# Side-chain replacements in a minibinder against phosphopantetheine adenylyltransferase

A phenylalanine on a strand of phosphopantetheine adenylyltransferase, from an unclassified Spirochaetota bacterium, offered both its ring and its backbone to a 65-residue minibinder. All structures here were modeled, and every effect on binding should be read as a prediction drawn from them.

Target sequence: MRIGIYPGSFDPLTNGHLDIIKRATGLCDKLVIAIAINRAKKPLFTVEERLEIINNFFRNGSSIEIVSFEGLLIEFCRAKGINYIIRGVRNITDFEYEMSNASVNNKLAPEIETIFLMTKGEFSFISSKTVKEIASFRGNLTSLVPQFVIDKIQQKISESGSVIPLL

Starting binder: MEIVKELSFDEAFELLKNYFEEEVARLIINYIKENPSVLVEYDGYRVRGIKKGERVLVHLIELPQ

A model of the two together, with the target as the first chain:
């Protein structure tokens, strides 16, 4: 059985992430969608909220697992028996960066291969950071994230009095 | 369409230029020079390379719409 991981902050989940997840399920027998916890950043959504959002679109089961983790990705991969790391790439600068990281990961764990999925042109400008920036100015999020995510962002804005963490 | 060939790195680069922007093809070849394998999906194609010494086994396919 070949197990892939798609790690990310998913803060929030975007249409670009959904495209990569769909394509990644065709490359492995099981896909682990993994929220990478970064305590150095102030997230828009808690880990629990991000897990809820992802579970709205995908169901935990034999072919998809939805989790969070903290710490070194390679150590988590080895502990879970993961064979593939899936990386979304939006442009050539991202490609160079991701290939450099993948080379380091391969030296640390040669049994784990990184798979690079170039984002389709229509999603290439979408990032969680861009979504947060547009939301902070109450801009139109249609086509960037699913409606469920728009609703969650609007709820968060209502609770915080329009404060959205950047980055 | 499907291509399976064992090529030199130079030959593989020239092959990939037919399907990818030159800069992307260069990045893929440079990566496999330093790593045992590569798998990339870009612009409707999937390319897998497996390094075999100074050569690379290239498997290139066109993805369905």
């Amino acid at each position: 059985m070949r197990i892939g991981i798609y790690p990310g902050s998913f803060d929030p989940l975007t249409n670009g992430h959904l495209d990569i997840i769909k394509r990644a399920t065709g490359l492995c027998d099981k896909l682990v969608i993994a929220i990478a916890i970064n305590r150095a950043k102030k997230p828009l959504f808690t880990v629990e909220e991000r897990l809820e959002i992802i579970n709205n679109f995908f169901r935990n089961g034999s072919s998809i697992e939805i989790v969070s983790f903290e710490g070194l990705l390679i150590e988590f991969c080895r502990a879970k028996g993961i064979n593939y790391i899936i990386r979304g790439v939006r442009n050539i600068t991202d490609f160079e960066y991701e290939m450099s990281n993948a080379s380091v990961n391969n030296k640390l764990a040669p049994e784990i291969e990184t798979i690079f999925l170039m984002t389709k042109g229509e999603f290439s400008f979408i990032s969680s950071k861009t979504v947060k920036e547009i939301a902070s100015f109450r801009g139109n999020l249609t086509s960037l994230v699913p409606q469920f995510v728009i609703d969650k962002i609007q709820q968060k804005i209502s609770e915080s009095g329009s404060v959205i963490p950047l980055l | 369409m499907e291509i399976v060939k064992e090529l030199s790195f130079d030959e593989a680069f020239e092959l990939l230029k037919n399907y990818f922007e030159e800069e992307v093809a260069r990045l893929i070849i440079n990566y496999i020079k330093e790593n045992p394998s590569v798998l990339v999906e870009y612009d409707g194609y999937r390319v897998r390379g497996i390094k075999k010494g100074e050569r690379v086994l290239v498997h290139l396919i066109e993805l369905p719409q």

That phenylalanine was the target's Phe116. The binder's second strand paired with the backbone there and at Met118, while its second helix lay against a target helix running from Ile92 to Asn106. Each mutant was compared with the parent sequence, the best design up to that point.

## R48H

Histidine at binder position 48 was predicted to be damaging. Arg48, on the third strand, had formed a salt bridge with the target's Glu113. The shorter, mostly neutral histidine made only a hydrogen bond, probably a poor exchange for a charge pair.

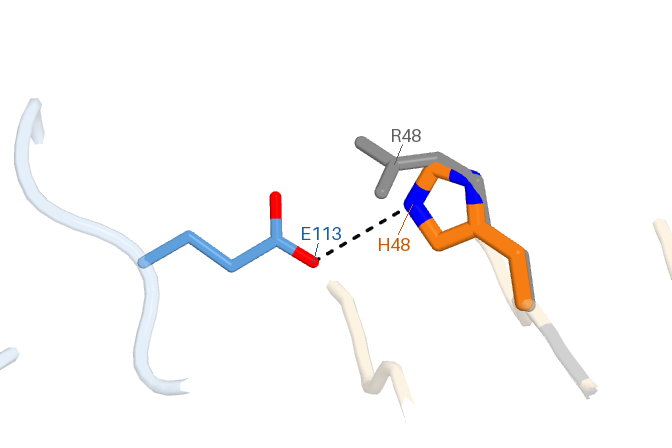
R48H beside the target's Glu113, with the old side chain gray, the new one orange and target residues blue. Here and below, any dashes link polar atoms that lie close in one sampled model; only those that persist from model to model count as bonds in the text.

## L39M

The L39M replacement was predicted to be tolerated, and the parent sequence stayed unchanged. Like leucine, methionine packed from the second strand against the target's Ile115 and kept the backbone pairing with Phe116. Either hydrophobic side chain appeared to suffice.

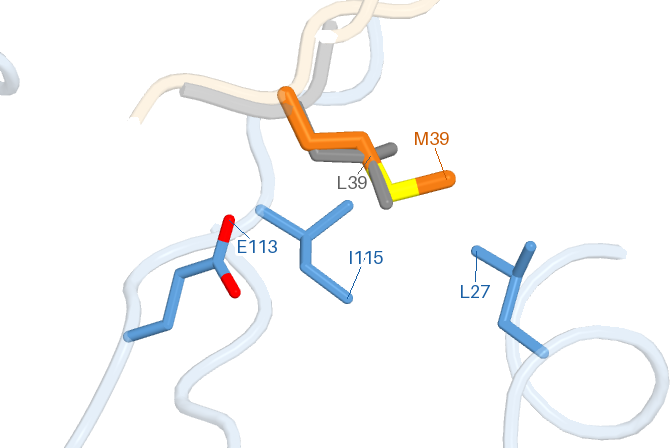
L39M with the target's Leu27, Glu113 and Ile115.

## P36N

P36N was predicted to be advantageous and was carried forward. Pro36, in the loop after the second helix, had rested against the target's Asn106, whereas asparagine made no stable contact. However, the binder's Asn35 now packed against Asn106 and hydrogen-bonded to it, and Val38 reached the target's Phe116. Removing the rigid proline may have let these neighbors settle.

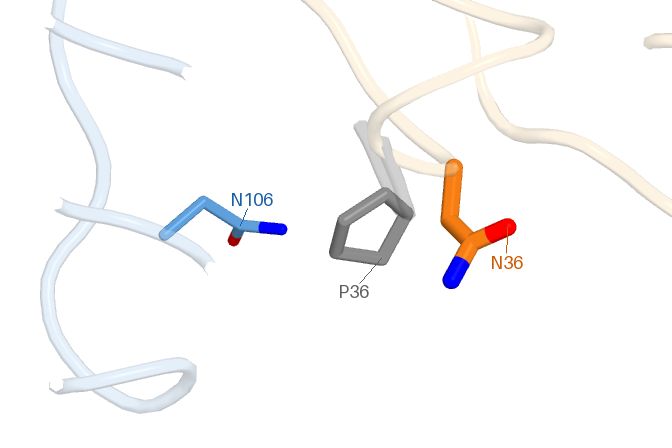
P36N near the target's Asn106.

## R48Y

Tyrosine at position 48 was also predicted to be damaging. The salt bridge to the target's Glu113 vanished with no steady contact in its place, and the binder's Asn35 lost its hydrogen bond to Asn106. Together with the histidine mutant, this suggested a need for a long, positive side chain.

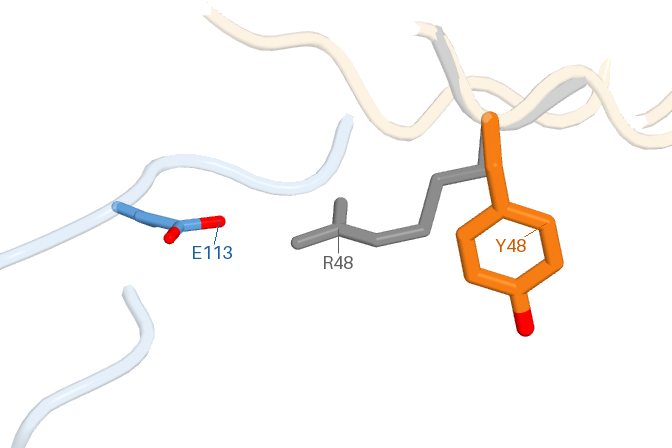
R48Y and the target's Glu113.

## E23K

Reversing the charge with E23K was predicted to be advantageous, and this mutant became the parent sequence. Glu23, on the binder's second helix, had packed against the target's Ile92 but lay near the like-charged Glu96. Lysine kept the packing and formed a salt bridge with Glu96, apparently turning repulsion into attraction.

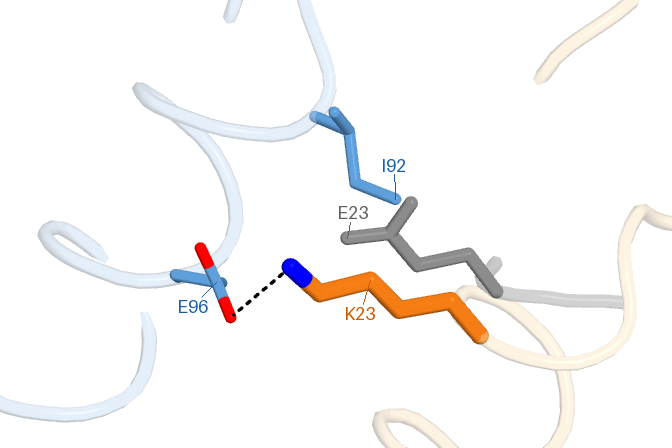
E23K beside the target's Ile92 and Glu96.

## R46F

The prediction for R46F was severely damaging. Arg46, on the third strand, had only grazed the target's Leu27, and phenylalanine found no lasting partner. The binder's Leu39 gained packing against the target's Glu113, but Arg48 lost its salt bridge to that residue. The harm may therefore have been indirect.

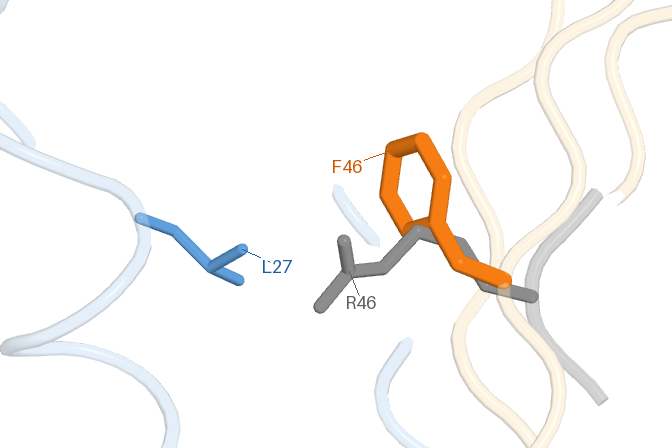
R46F near the target's Leu27.

## Y42W

Y42W was predicted to be highly damaging. In the parent sequence, Tyr42 on the second strand packed against the target's Phe95 and Met118. The mutant could not be placed on the target with confidence, so its contacts were unknown. The larger indole may not have fitted the space that held tyrosine.

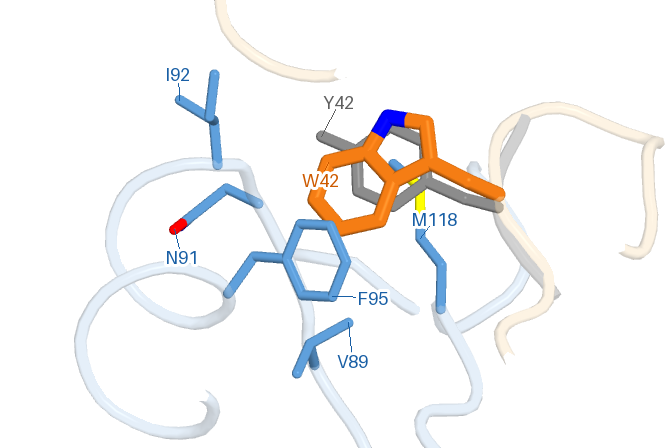
Y42W laid onto the earlier design's pose, with the target's Val89, Asn91, Ile92, Phe95 and Met118.

## L27W

Tryptophan at binder position 27 was predicted to be very damaging. Leucine, on the second helix, had packed against the target's Glu96, and tryptophan additionally touched Ile92 and Phe95. Yet the binder's Ile28 lost contact with Phe95, and Val38 with Phe116. The bulky ring seemed to gain contacts at the expense of other residues.

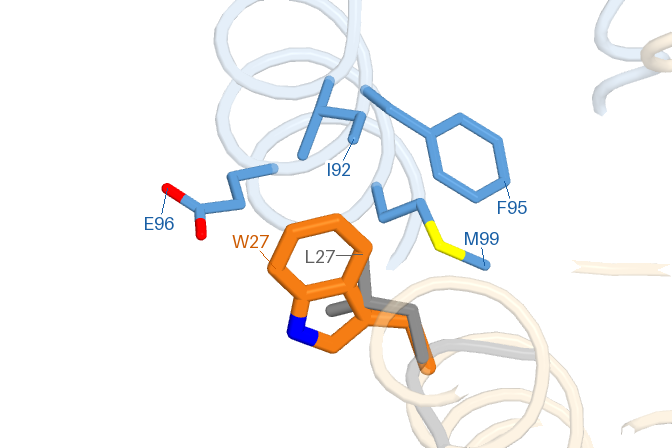
L27W among the target's Ile92, Phe95, Glu96 and Met99.

## L27F

A smaller ring, L27F, was likewise predicted to be strongly damaging. Phenylalanine added the target's Phe95 to leucine's contact with Glu96, and the binder's Val24 also reached Phe95. The salt bridge from Lys23 to Glu96 was lost, however, which plausibly outweighed the extra packing.

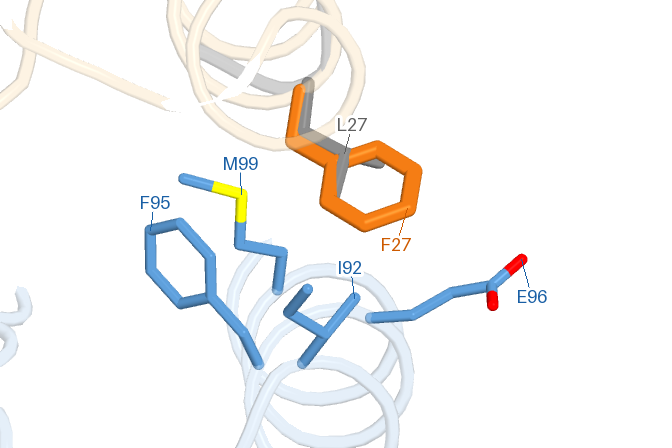
L27F with the target's Ile92, Phe95, Glu96 and Met99.

## D43V

D43V was predicted to be severely damaging. Asp43, in the loop after the second strand, had scarcely met the target's Met118, while valine packed against it. The contacts did not explain the result. Aspartate often favors tight turns that branched valine suits poorly, so the cost may have arisen within the binder.

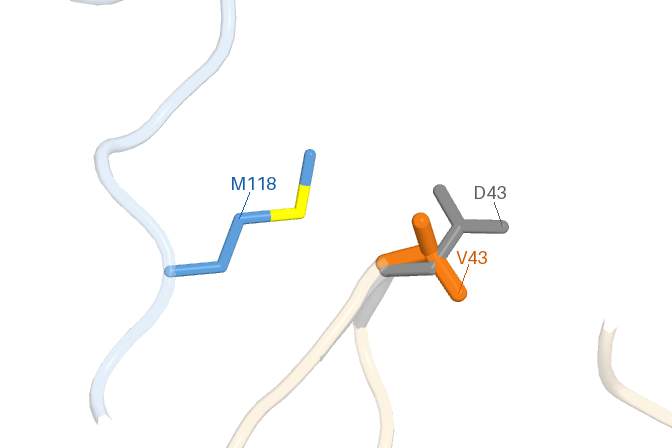
D43V beside the target's Met118.

## E41L

Leucine in place of the binder's Glu41 was predicted to be damaging. The second strand kept its backbone hydrogen bonds to the target's Phe116 and Met118, but the salt bridge with Arg23 and the packing against Leu117 disappeared. Strand pairing apparently could not make up for them.

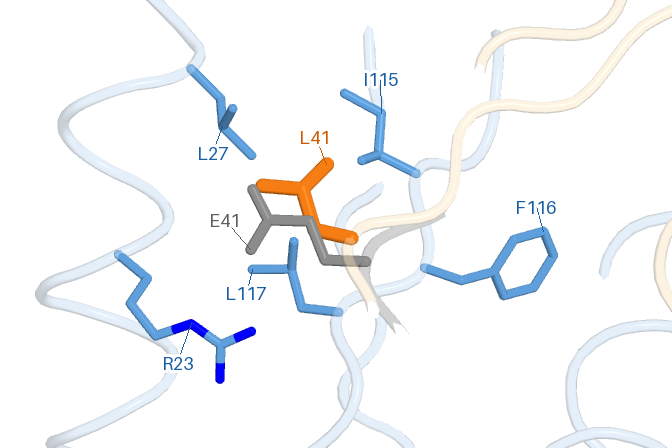
E41L with the target's Arg23, Leu27, Ile115, Phe116 and Leu117.

## L27Y

For L27Y, the predicted effect was again very damaging. Tyrosine packed against the target's Phe95 and Glu96 and hydrogen-bonded to the latter, while the binder's Val24 gained contact with Phe95. As with phenylalanine, Lys23 lost its salt bridge. Tryptophan had fared badly without that loss, so ring bulk seemed the likeliest common cause.

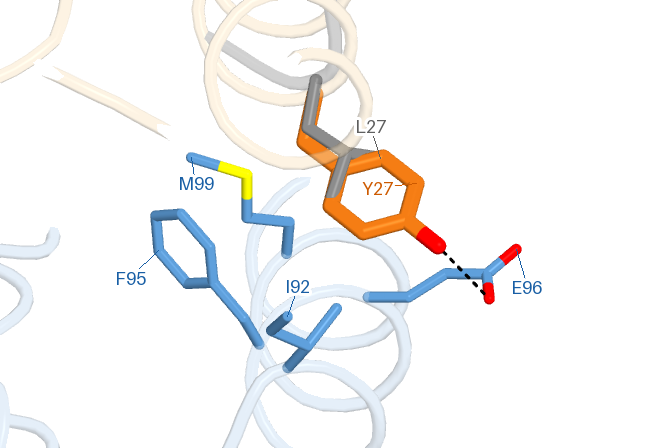
L27Y against the target's Ile92, Phe95, Glu96 and Met99.

## N35L

N35L was predicted to be highly damaging. Asn35, at the end of the second helix, had packed against and hydrogen-bonded to the target's Ser103 and Asn106. Leucine touched Ala102 and Asn106 but could form neither bond. The binder's Tyr31 also lost contact with Ala102, and Tyr42 with Phe95. This polar patch appeared to need a polar partner.

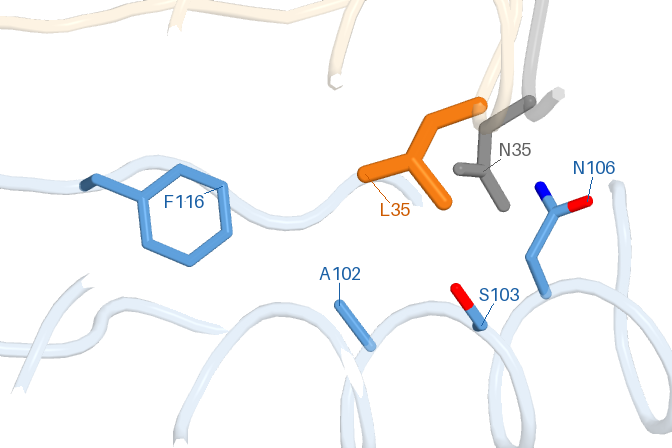
N35L with the target's Ala102, Ser103, Asn106 and Phe116.

## S37T

Threonine at position 37 was predicted to be tolerated, though it was not carried forward. Its hydroxyl could do the work of serine's, and the hydrogen bond from the binder's second strand to the target's Glu113 persisted. The added methyl group made no evident difference.

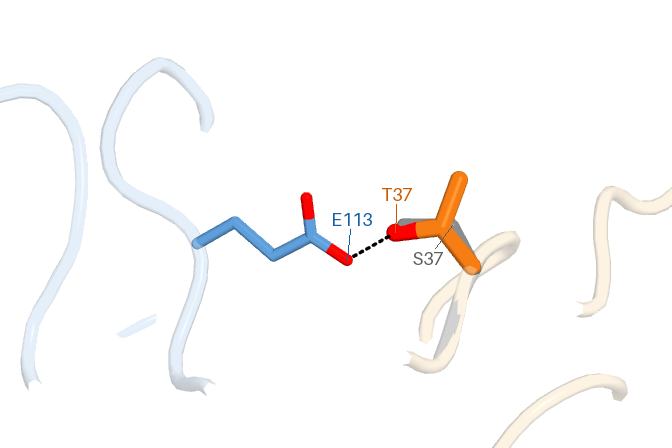
S37T beside the target's Glu113.

## E34D

Shortening the binder's Glu34 to aspartate was predicted to be tolerated, leaving the parent sequence as it was. Neither acid made a steady target contact from this position on the second helix, which probably explained the neutral result.

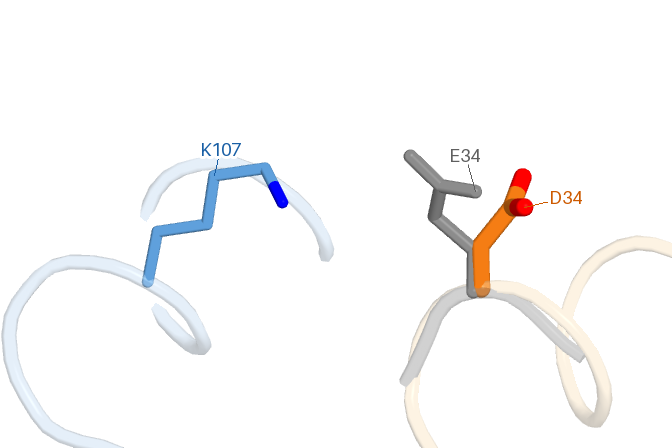
E34D near the target's Lys107.

## E41Q

The E41Q replacement was predicted to be severely damaging. Glutamine preserved the backbone pairing and the packing against the target's Leu117, and the binder's Val24 gained contact with Phe95. The neutral amide, however, could not form the salt bridge with the target's Arg23. Both mutants at position 41 thus pointed to the importance of the negative charge, although the contacts did not explain why glutamine fared worse than leucine.

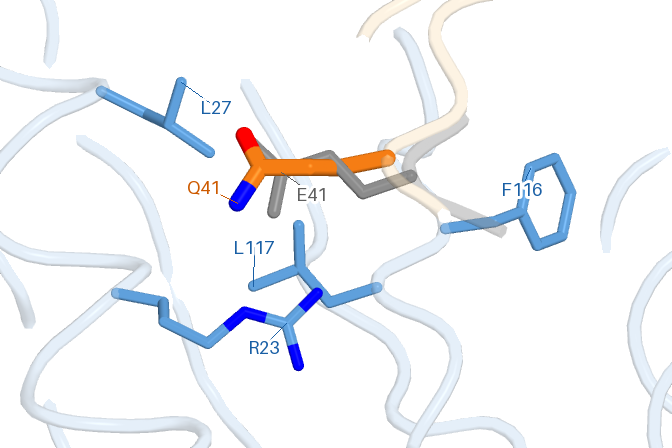
E41Q with the target's Arg23, Leu27, Phe116 and Leu117.

## The resulting design

The best design combined P36N and E23K. It was predicted to be far better than the starting binder, and its interface was modeled with confidence.

Final binder: MEIVKELSFDEAFELLKNYFEEKVARLIINYIKENNSVLVEYDGYRVRGIKKGERVLVHLIELPQ

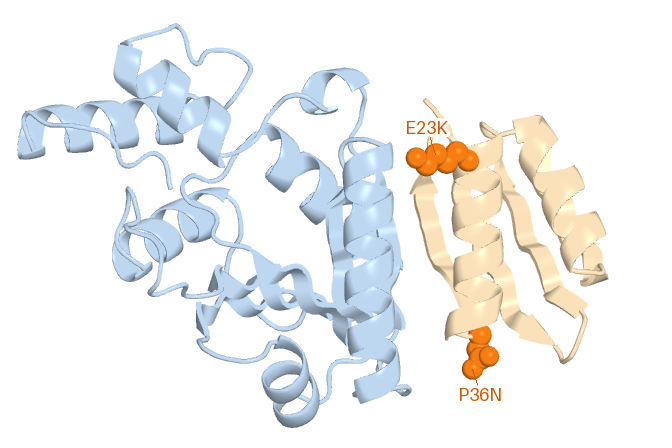
The whole final complex, with the target pale blue, the binder pale orange and the side chains that differ from the start as orange spheres.

## What the target wants from a binder

The predictions favored a binder strand paired, through positions 39 and 41, with the target's Phe116 and Met118. Around it, the binder's Ile28, Tyr31, Val38, Val40 and Tyr42 covered a hydrophobic surface including Phe95, Met99, Phe116 and Met118, although of these only Tyr42 was varied. Leucine or methionine served at position 39.

Complementary charges were favored around this surface: Lys23 for the target's Glu96, Glu41 for its Arg23 and Arg48 for its Glu113. Position 35 suited an amide able to hydrogen-bond with Ser103 and Asn106, and position 37 a small hydroxyl side chain. Asparagine was preferred to proline at position 36.

The predictions argued against aromatic rings in place of the binder's Leu27, a larger ring at position 42 and neutral residues at 41 or 48. They also disfavored hydrophobic replacements of Asn35, Asp43 and Arg46, even though the last two hardly contacted the target.